# Tuning a minibinder against a DUF1801 protein

The target, a DUF1801 domain-containing protein from Burkholderiales: MTENKTQATAADAAAYLNSIADAARRTDCLALADLMHHATGQPAVMWGSAIVGFGLHRYPLAGGKTGEICAVGFASRAADIVLYGLSASDKTESLMASLGKHKLGKGCIYLKRLTDVDLSVLEQLVVQAFTSKSIKGQWPQATD

The starting binder, 71 residues long: MSEKIREFEKFKDRFARLIERLGGKSLSFRIFDLMMEIVELFYRFEEEPSEKILKEIEKLLEELQKEVDKQ

Backbone model:
Amino acid sequence: MTENKTQATAADAAAYLNSIADAARRTDCLALADLMHHATGQPAVMWGSAIVGFGLHRYPLAGGKTGEICAVGFASRAADIVLYGLSASDKTESLMASLGKHKLGKGCIYLKRLTDVDLSVLEQLVVQAFTSKSIKGQWPQATD
Amino acid sequence: MSEKIREFEKFKDRFARLIERLGGKSLSFRIFDLMMEIVELFYRFEEEPSEKILKEIEKLLEELQKEVDKQ
Repeated sequence: MTENKTQATAADAAAYLNSIADAARRTDCLALADLMHHATGQPAVMWGSAIVGFGLHRYPLAGGKTGEICAVGFASRAADIVLYGLSASDKTESLMASLGKHKLGKGCIYLKRLTDVDLSVLEQLVVQAFTSKSIKGQWPQATD
Repeated sequence: MSEKIREFEKFKDRFARLIERLGGKSLSFRIFDLMMEIVELFYRFEEEPSEKILKEIEKLLEELQKEVDKQ
């Protein structure tokens, strides 16, 4: 992934999202992409063939090396929409309690439908997760 | 130098080696899930080092190892 840094643009992400065959899933994923774009100020970027990411983590590796991965994102999977990067800390616990119907995974959140959750709460979760990463200054520098 | 910091360096090296072994192969959802969680724990350790976080990183690296070995 970090070695195969995506060359995808916002247009590539839009094409992918509009290609989702199931109408309900497509509607949900388009709305989710808009929500994450609004919350982060970042364009949608494809990671691999099916992961839609927003923003960038640059994280340190041993020996002064760095890697990159999206800060937050989602994927349309067979059974669920999977949200990445949102289940970070105790700060999110009260928002999670107000989110609506979901399942927690290891470092991710599973949704059946976007209509199952409060979009305002979801947006706050995205803002909090994205801001926490930026404010902590954990971005690796470019001078490697 | 703290033993925790030394162990963290070793885990970062192990993570990098596992990512290198993927070498541009298709990124499975399972591997991506593990990568996102491990990176989050790297940030948390740097903010507030703890043995608890190191144990979580080690467990996730073991899971990532298994998934990479399946490739």

The binder's second helix initially lay across a hydrophobic patch formed by the target's Ile51, Ile69 and Tyr84, with salt bridges to target Arg77, Lys133 and Lys136. Its first helix rested against the target's Tyr59 to Ala62. All structures and binding effects here were computed, not measured. Each variant was built on the best design so far, called the reference, and compared with it.

1. Computationally, the variant with isoleucine in place of Phe32, glutamine in place of Met36 and leucine in place of Glu63 bound less well than the reference. The model could not place it reliably. Phe32 and Met36 had both covered the target's Ile69 and Tyr84, while Glu63 had no lasting contact. A polar glutamine may suit that greasy patch poorly, but no mutation was tested alone.

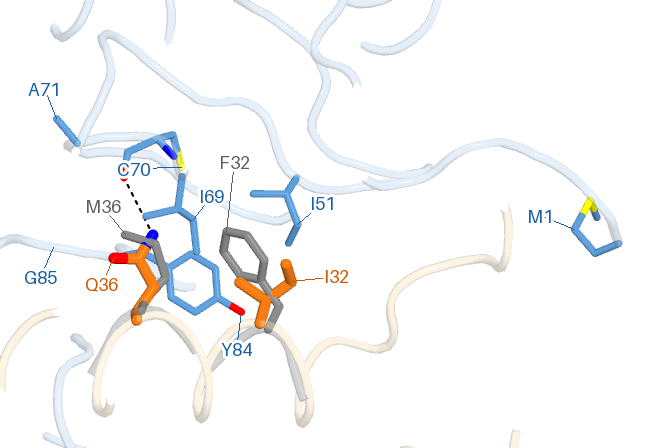
Gln36 and Ile32 near target Ile51, Ile69, Cys70 and Tyr84, with old side chains gray, new ones orange and target residues blue. Throughout, dashed lines are the polar contacts of just the one model drawn; some don't hold up in repeat predictions, and the text doesn't count them.

2. According to the structural model, serine in place of Asp13 left binding about the same. Both side chains only grazed the target's Ala62, so the first helix's acidic charge here seemed to contribute little. The reference stayed.

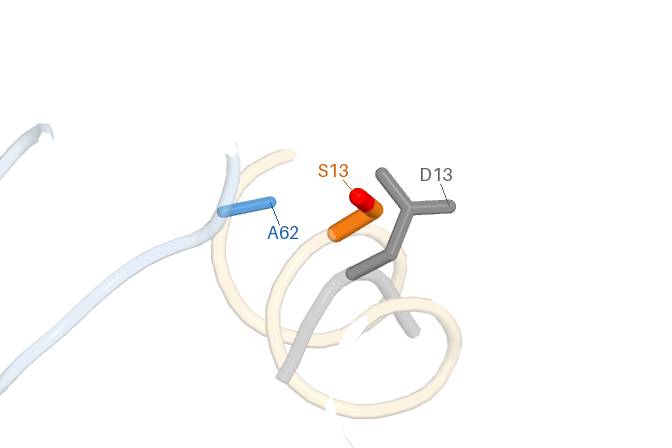
Serine in place of Asp13, beside target Ala62.

3. The variant with isoleucine in place of Lys12, arginine in place of Gly23 and tryptophan in place of Asp33 was classed as reducing predicted affinity. The binder shifted. Trp33 leaned on target Tyr84 and Cys108 but gave up aspartate's salt bridge to Arg77 and hydrogen bond to Tyr84. Ile12 kept target Pro60 while losing Leu61 and Ala62, and position 23 remained out of contact. Either loss could have mattered.

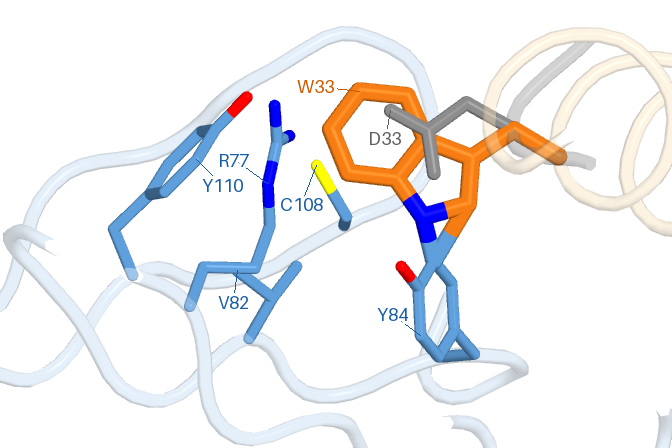
Tryptophan in place of Asp33, with target Arg77, Tyr84 and Cys108.

4. With leucine in place of Met36, the binder was predicted to bind about as strongly as before. Leucine still covered the target's Ile69 and Tyr84, although it missed Cys70. Another aliphatic side chain apparently sufficed, but the reference kept methionine.

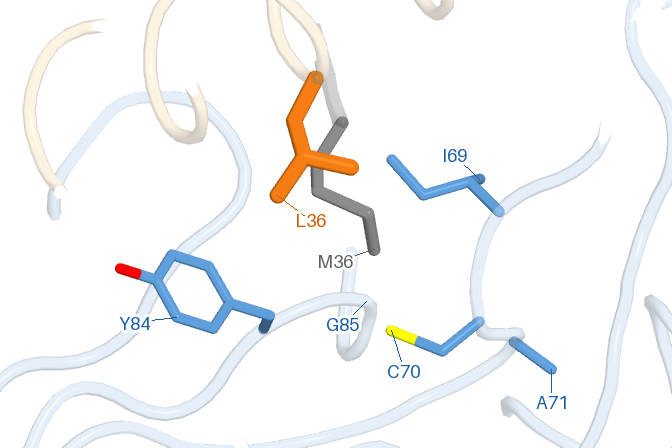
Leucine in place of Met36, near target Ile69, Cys70 and Tyr84.

5. In the calculations, the variant with leucine in place of Phe32 bound far better than the reference, and replaced it. Phenylalanine had touched target Ile51, Ile69 and Tyr84, whereas leucine touched only Ile51. The binder shifted, however, bringing its Met36 onto Ile51 and its Glu37 against target Gly107 and Cys108, while its Met35 left Ile69. Removing the bulky ring may have let the second helix settle more favorably.

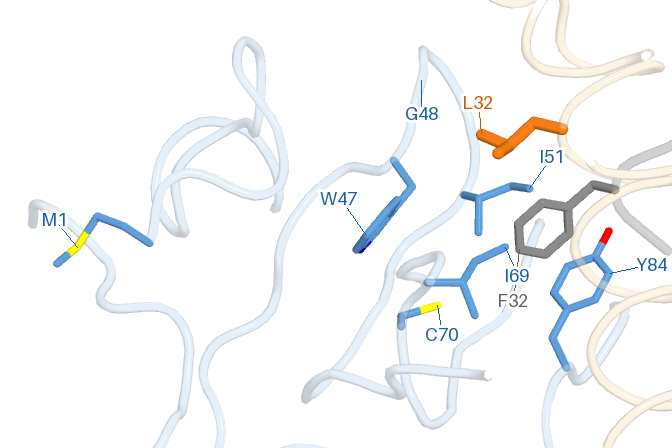
Leucine in place of Phe32, among target Trp47, Ile51, Ile69 and Tyr84.

6. The model indicated that serine in place of Arg44 greatly decreased binding. Arginine had lain against target Ser87 and hydrogen-bonded to the backbone of Lys106; serine merely brushed Lys136. The binder moved, and its Glu37 and Leu41 lost contacts along the target's Lys106 to Cys108. Arginine's long reach probably helped hold the helix there.

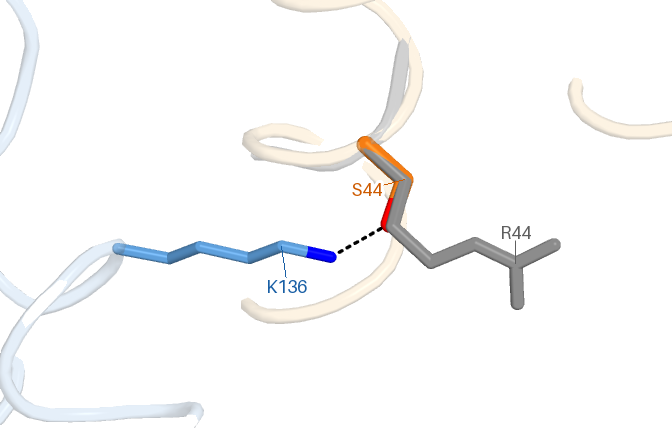
Serine in place of Arg44, near target Lys136, with the old binder overlaid on the new pose.

7. Isoleucine in place of Lys12, tryptophan in place of Glu37 and tyrosine in place of Leu41 together sharply reduced predicted affinity. No dependable binding arrangement emerged. Lys12 had been only marginally engaged, but Glu37 and Leu41 had fitted against target Lys106 to Cys108, with Glu37 hydrogen-bonding to the Gly107 backbone. Two large rings may have crowded that stretch.

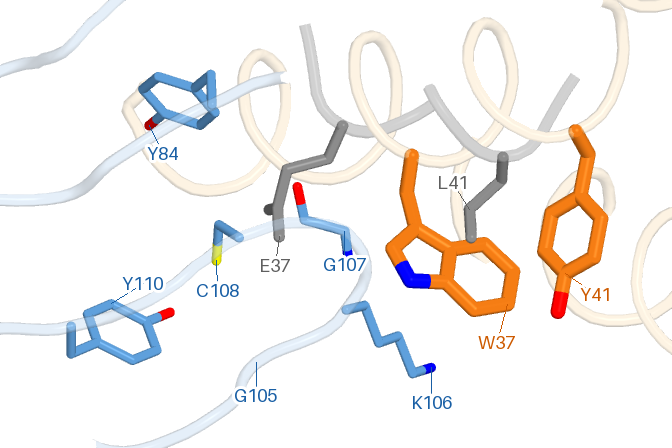
Trp37 and Tyr41, beside target Lys106, Gly107 and Cys108.

8. Given methionine in place of Phe29, histidine in place of Val39 and glutamine in place of Tyr43, the binder was expected to bind more weakly. Met29 kept target Ala50 and Ile51 but left Ala75 and Arg77. His39 traded target Tyr59 for His57 and Trp139, and Gln43 hydrogen-bonded to Lys133 instead of Ser132. The binder also shifted, taking its Met36 off Ile51, so the cause could not be pinned on one mutation.

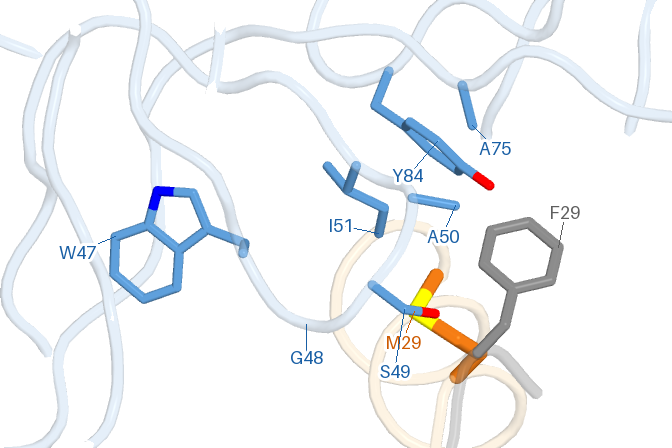
Methionine in place of Phe29, near target Gly48, Ser49, Ala50 and Ile51.

9. Computationally, the variant with lysine in place of Leu41 bound far worse than the reference. Its position on the target became uncertain. Leucine had nestled against target Lys106 and Gly107, where a nonpolar side chain can cover the hydrocarbon part of a lysine. Putting a second positive charge there plausibly replaced that fit with repulsion.

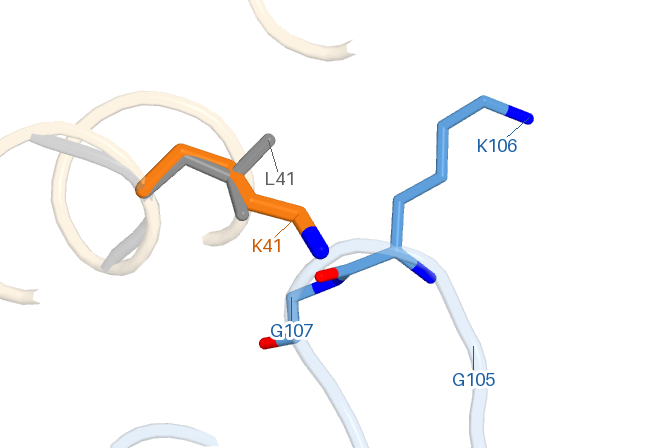
Lysine in place of Leu41, overlaid on the earlier pose beside target Lys106 and Gly107.

10. In the model, glutamate in place of Asp33, serine in place of Tyr43 and arginine in place of Lys55 left binding essentially unchanged. Glu33 preserved the salt bridge to target Arg77 and the hydrogen bond to Tyr84. Ser43 lost tyrosine's contacts with target Ser132 and Lys133, suggesting they were dispensable in this combination. Position 55, in the third helix, stayed clear of the target. None of these mutations was kept.

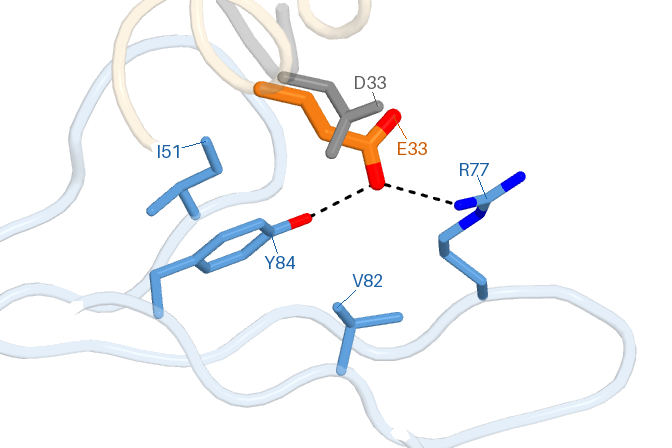
Glutamate in place of Asp33, with target Arg77 and Tyr84.

11. Arginine in place of Phe29 was classed as enhancing predicted affinity, and this variant became the reference. Phenylalanine had touched target Ala50, Ile51, Ala75 and Arg77; arginine retained only Arg77. Less hydrophobic packing and a neighboring like charge would ordinarily be drawbacks, so the contacts did not explain the gain.

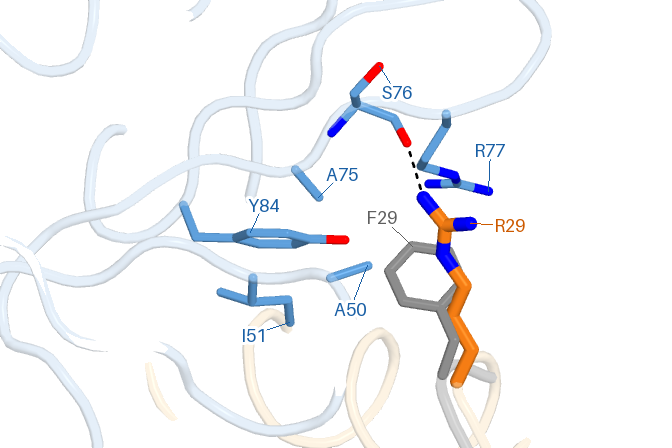
Arginine in place of Phe29, near target Ala50, Ile51, Ala75 and Arg77.

12. With glutamate in place of Asp33 as its only mutation, the binder was predicted to bind as strongly as before. The salt bridge to target Arg77 and the packing on Tyr84 survived, but the hydrogen bond to Tyr84 did not. Binder Glu37 swapped its hydrogen bond to target Gly107 for a salt bridge to Arg77. Either acid seemed adequate at position 33, and aspartate stayed.

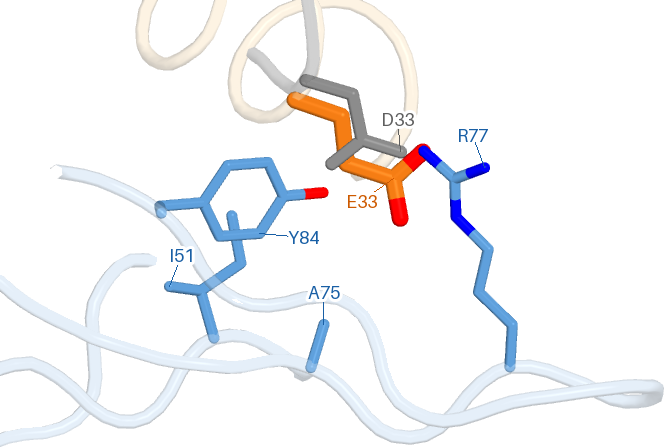
Glutamate in place of Asp33, alongside target Ile51, Arg77 and Tyr84.

13. The variant with phenylalanine in place of Asp33, threonine in place of Glu37 and tryptophan in place of Glu47 was computed to bind far worse than the reference. Phe33 spread over target Ile51, Ala75, Arg77 and Tyr84 but could form no salt bridge. Thr37 reached only target Lys106, and the binder's Trp47 exchanged a salt bridge to Lys91 for contact with Ser89. The added aromatic packing apparently could not offset these combined losses.

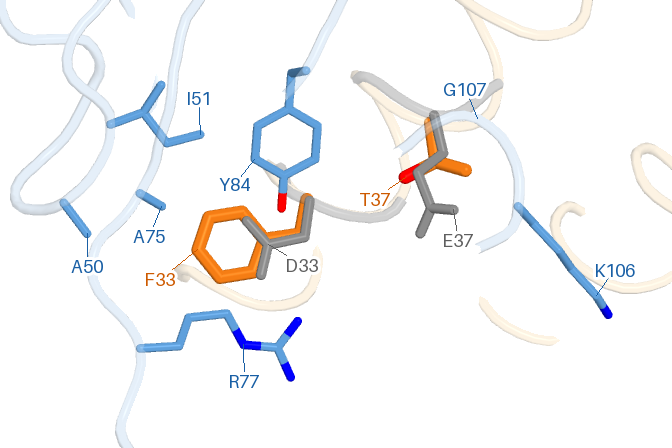
Phe33 and Thr37, with target Ile51, Arg77, Tyr84 and Lys106.

14. According to the model, glutamate in place of Gly23, asparagine in place of Glu40 and arginine in place of Glu48 greatly decreased binding. Glu40 had lain against target Gly85, Ser87 and Gly107, hydrogen-bonding to Ser87 and pairing with Lys133. In the shifted complex, Asn40 only skimmed target Thr40 to Gln42. Glu23 gained a salt bridge to target Lys91, and Arg48 left Asp90 behind. Losing Glu40 was a likely cause, though not an isolated one.

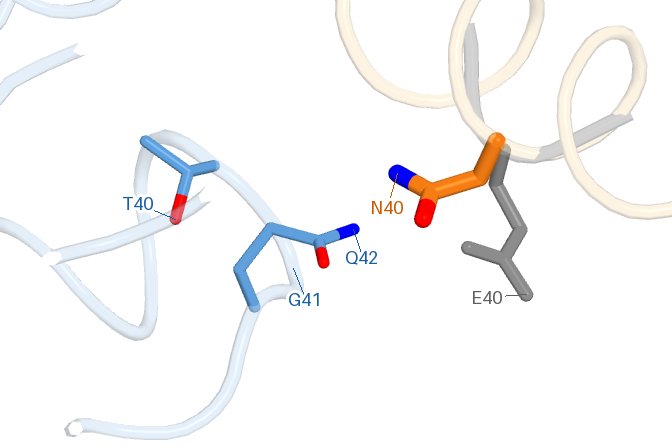
Asparagine in place of Glu40, near target Thr40, Gly41 and Gln42, with the old binder overlaid on the new pose.

15. Isoleucine in place of Tyr43 strongly reduced predicted affinity. It still touched target His57 and Lys133 but lost the hydrogen bond to Ser132, and binder Met36, Glu37 and Val39 each lost a contact. Variant 10 had tolerated losing that same bond, so it was an incomplete explanation. Isoleucine's branching close to the backbone may have disturbed how the helix sat.

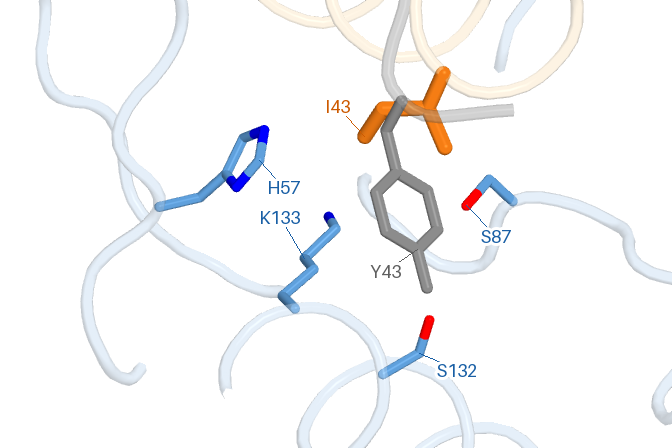
Isoleucine in place of Tyr43, with target His57, Ser132 and Lys133.

16. With tyrosine in place of Phe8, threonine in place of Ala16 and methionine in place of Glu37, the binder was predicted to bind more strongly. Thr16 kept target Leu61 and Ala62 and added a hydrogen bond to the Ala62 backbone. Met37 gave up target Gly107 but covered Tyr84 and Cys108, a suitable surface for a flexible nonpolar chain. Binder Arg44 gained contacts with target Ser87 and Ser89, while position 8 remained uninvolved. All three mutations entered the reference, their individual contributions unknown.

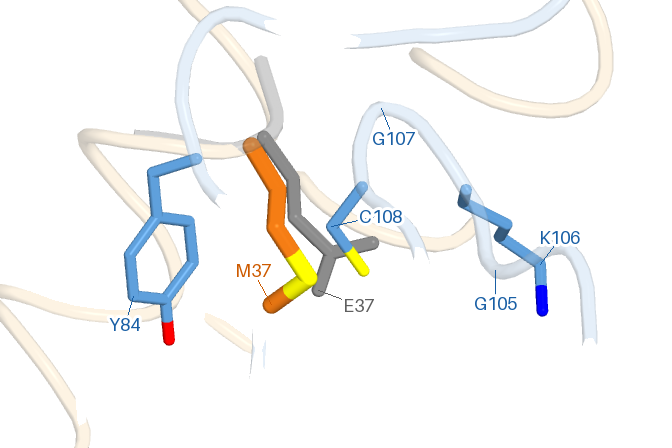
Methionine in place of Glu37, near target Tyr84, Gly107 and Cys108.

17. Computationally, the variant with isoleucine in place of Phe15, phenylalanine in place of Thr16 and aspartate in place of Glu40 bound far less well than the reference. The model found no trustworthy arrangement. Phe15 had covered target Tyr59 and Leu61, and phenylalanine could not supply Thr16's hydrogen bond. Aspartate kept Glu40's charge but may have been too short to reach target Ser87 and Lys133.

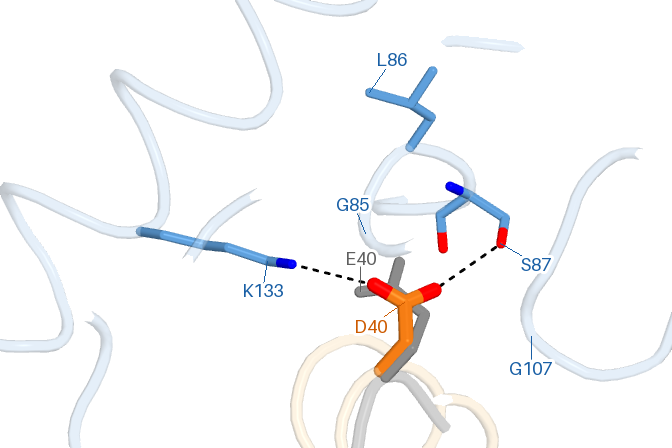
Aspartate in place of Glu40, with target Gly85, Ser87, Gly107 and Lys133.

18. In the structural model, tyrosine in place of Phe15, methionine in place of Glu40 and tyrosine in place of Arg44 greatly decreased binding. The binder docked differently. Tyr15 left target Tyr59 and Leu61 for Lys106, Met40 moved onto Ile51, Ile69 and Tyr84, and Tyr44 met Trp47 and Ile51. The polar links from positions 40 and 44 to target Ser87 and Lys133 were gone, suggesting that they had helped orient the helix.

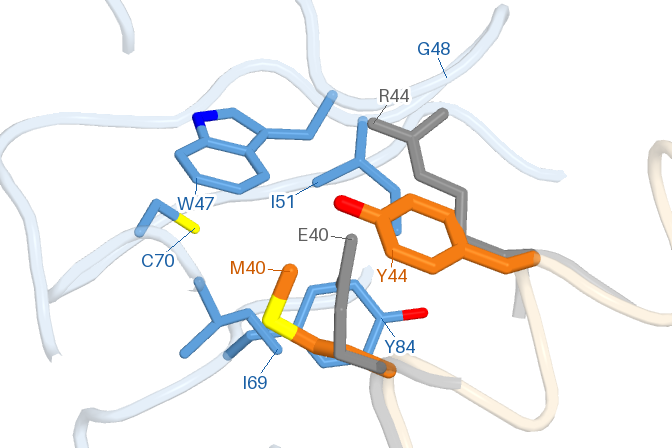
Met40 and Tyr44, near target Trp47, Ile51, Ile69 and Tyr84, with the old binder overlaid on the new pose.

The best design was variant 16, carrying Tyr8, Thr16, Arg29, Leu32 and Met37. It was predicted to bind far better than the starting binder, with a confidently modelled interface.

Its sequence: MSEKIREYEKFKDRFTRLIERLGGKSLSRRILDLMMMIVELFYRFEEEPSEKILKEIEKLLEELQKEVDKQ

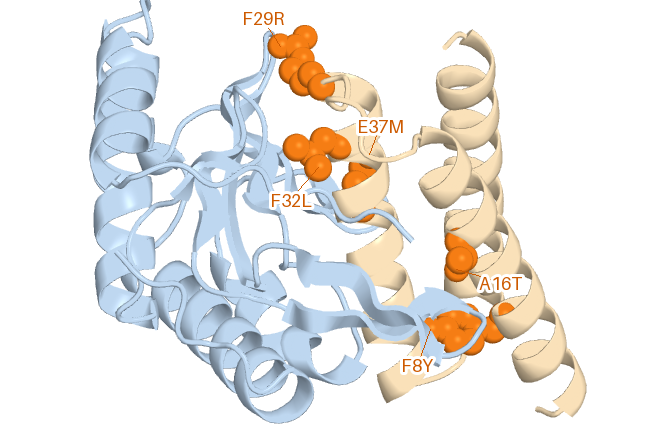
The final complex, with the target pale blue, the binder pale orange and the mutated side chains as orange spheres.

For this target, the predictions favored a helix with aliphatic side chains over the hydrophobic patch: leucine rather than phenylalanine at binder position 32, methionine or leucine at 36, and leucine at 41 against target Lys106 and Gly107. Met37 on target Tyr84 and Cys108 and Thr16 against Ala62 were favored as part of a group, and Phe15 stayed on target Tyr59 and Leu61.

Around that core, the predictions favored polar side chains: either acid at binder position 33 for target Arg77, glutamate at 40 for Ser87 and Lys133, and arginine at 44 for Ser87. Arginine also outdid phenylalanine at 29, for unclear reasons.

The clearest mutations to avoid were lysine at binder position 41, isoleucine at 43 and serine at 44, each very costly to predicted binding on its own. Aromatic rings at 33, 37 or 41 and any replacement tried for Glu40 also fared poorly, though always alongside other mutations.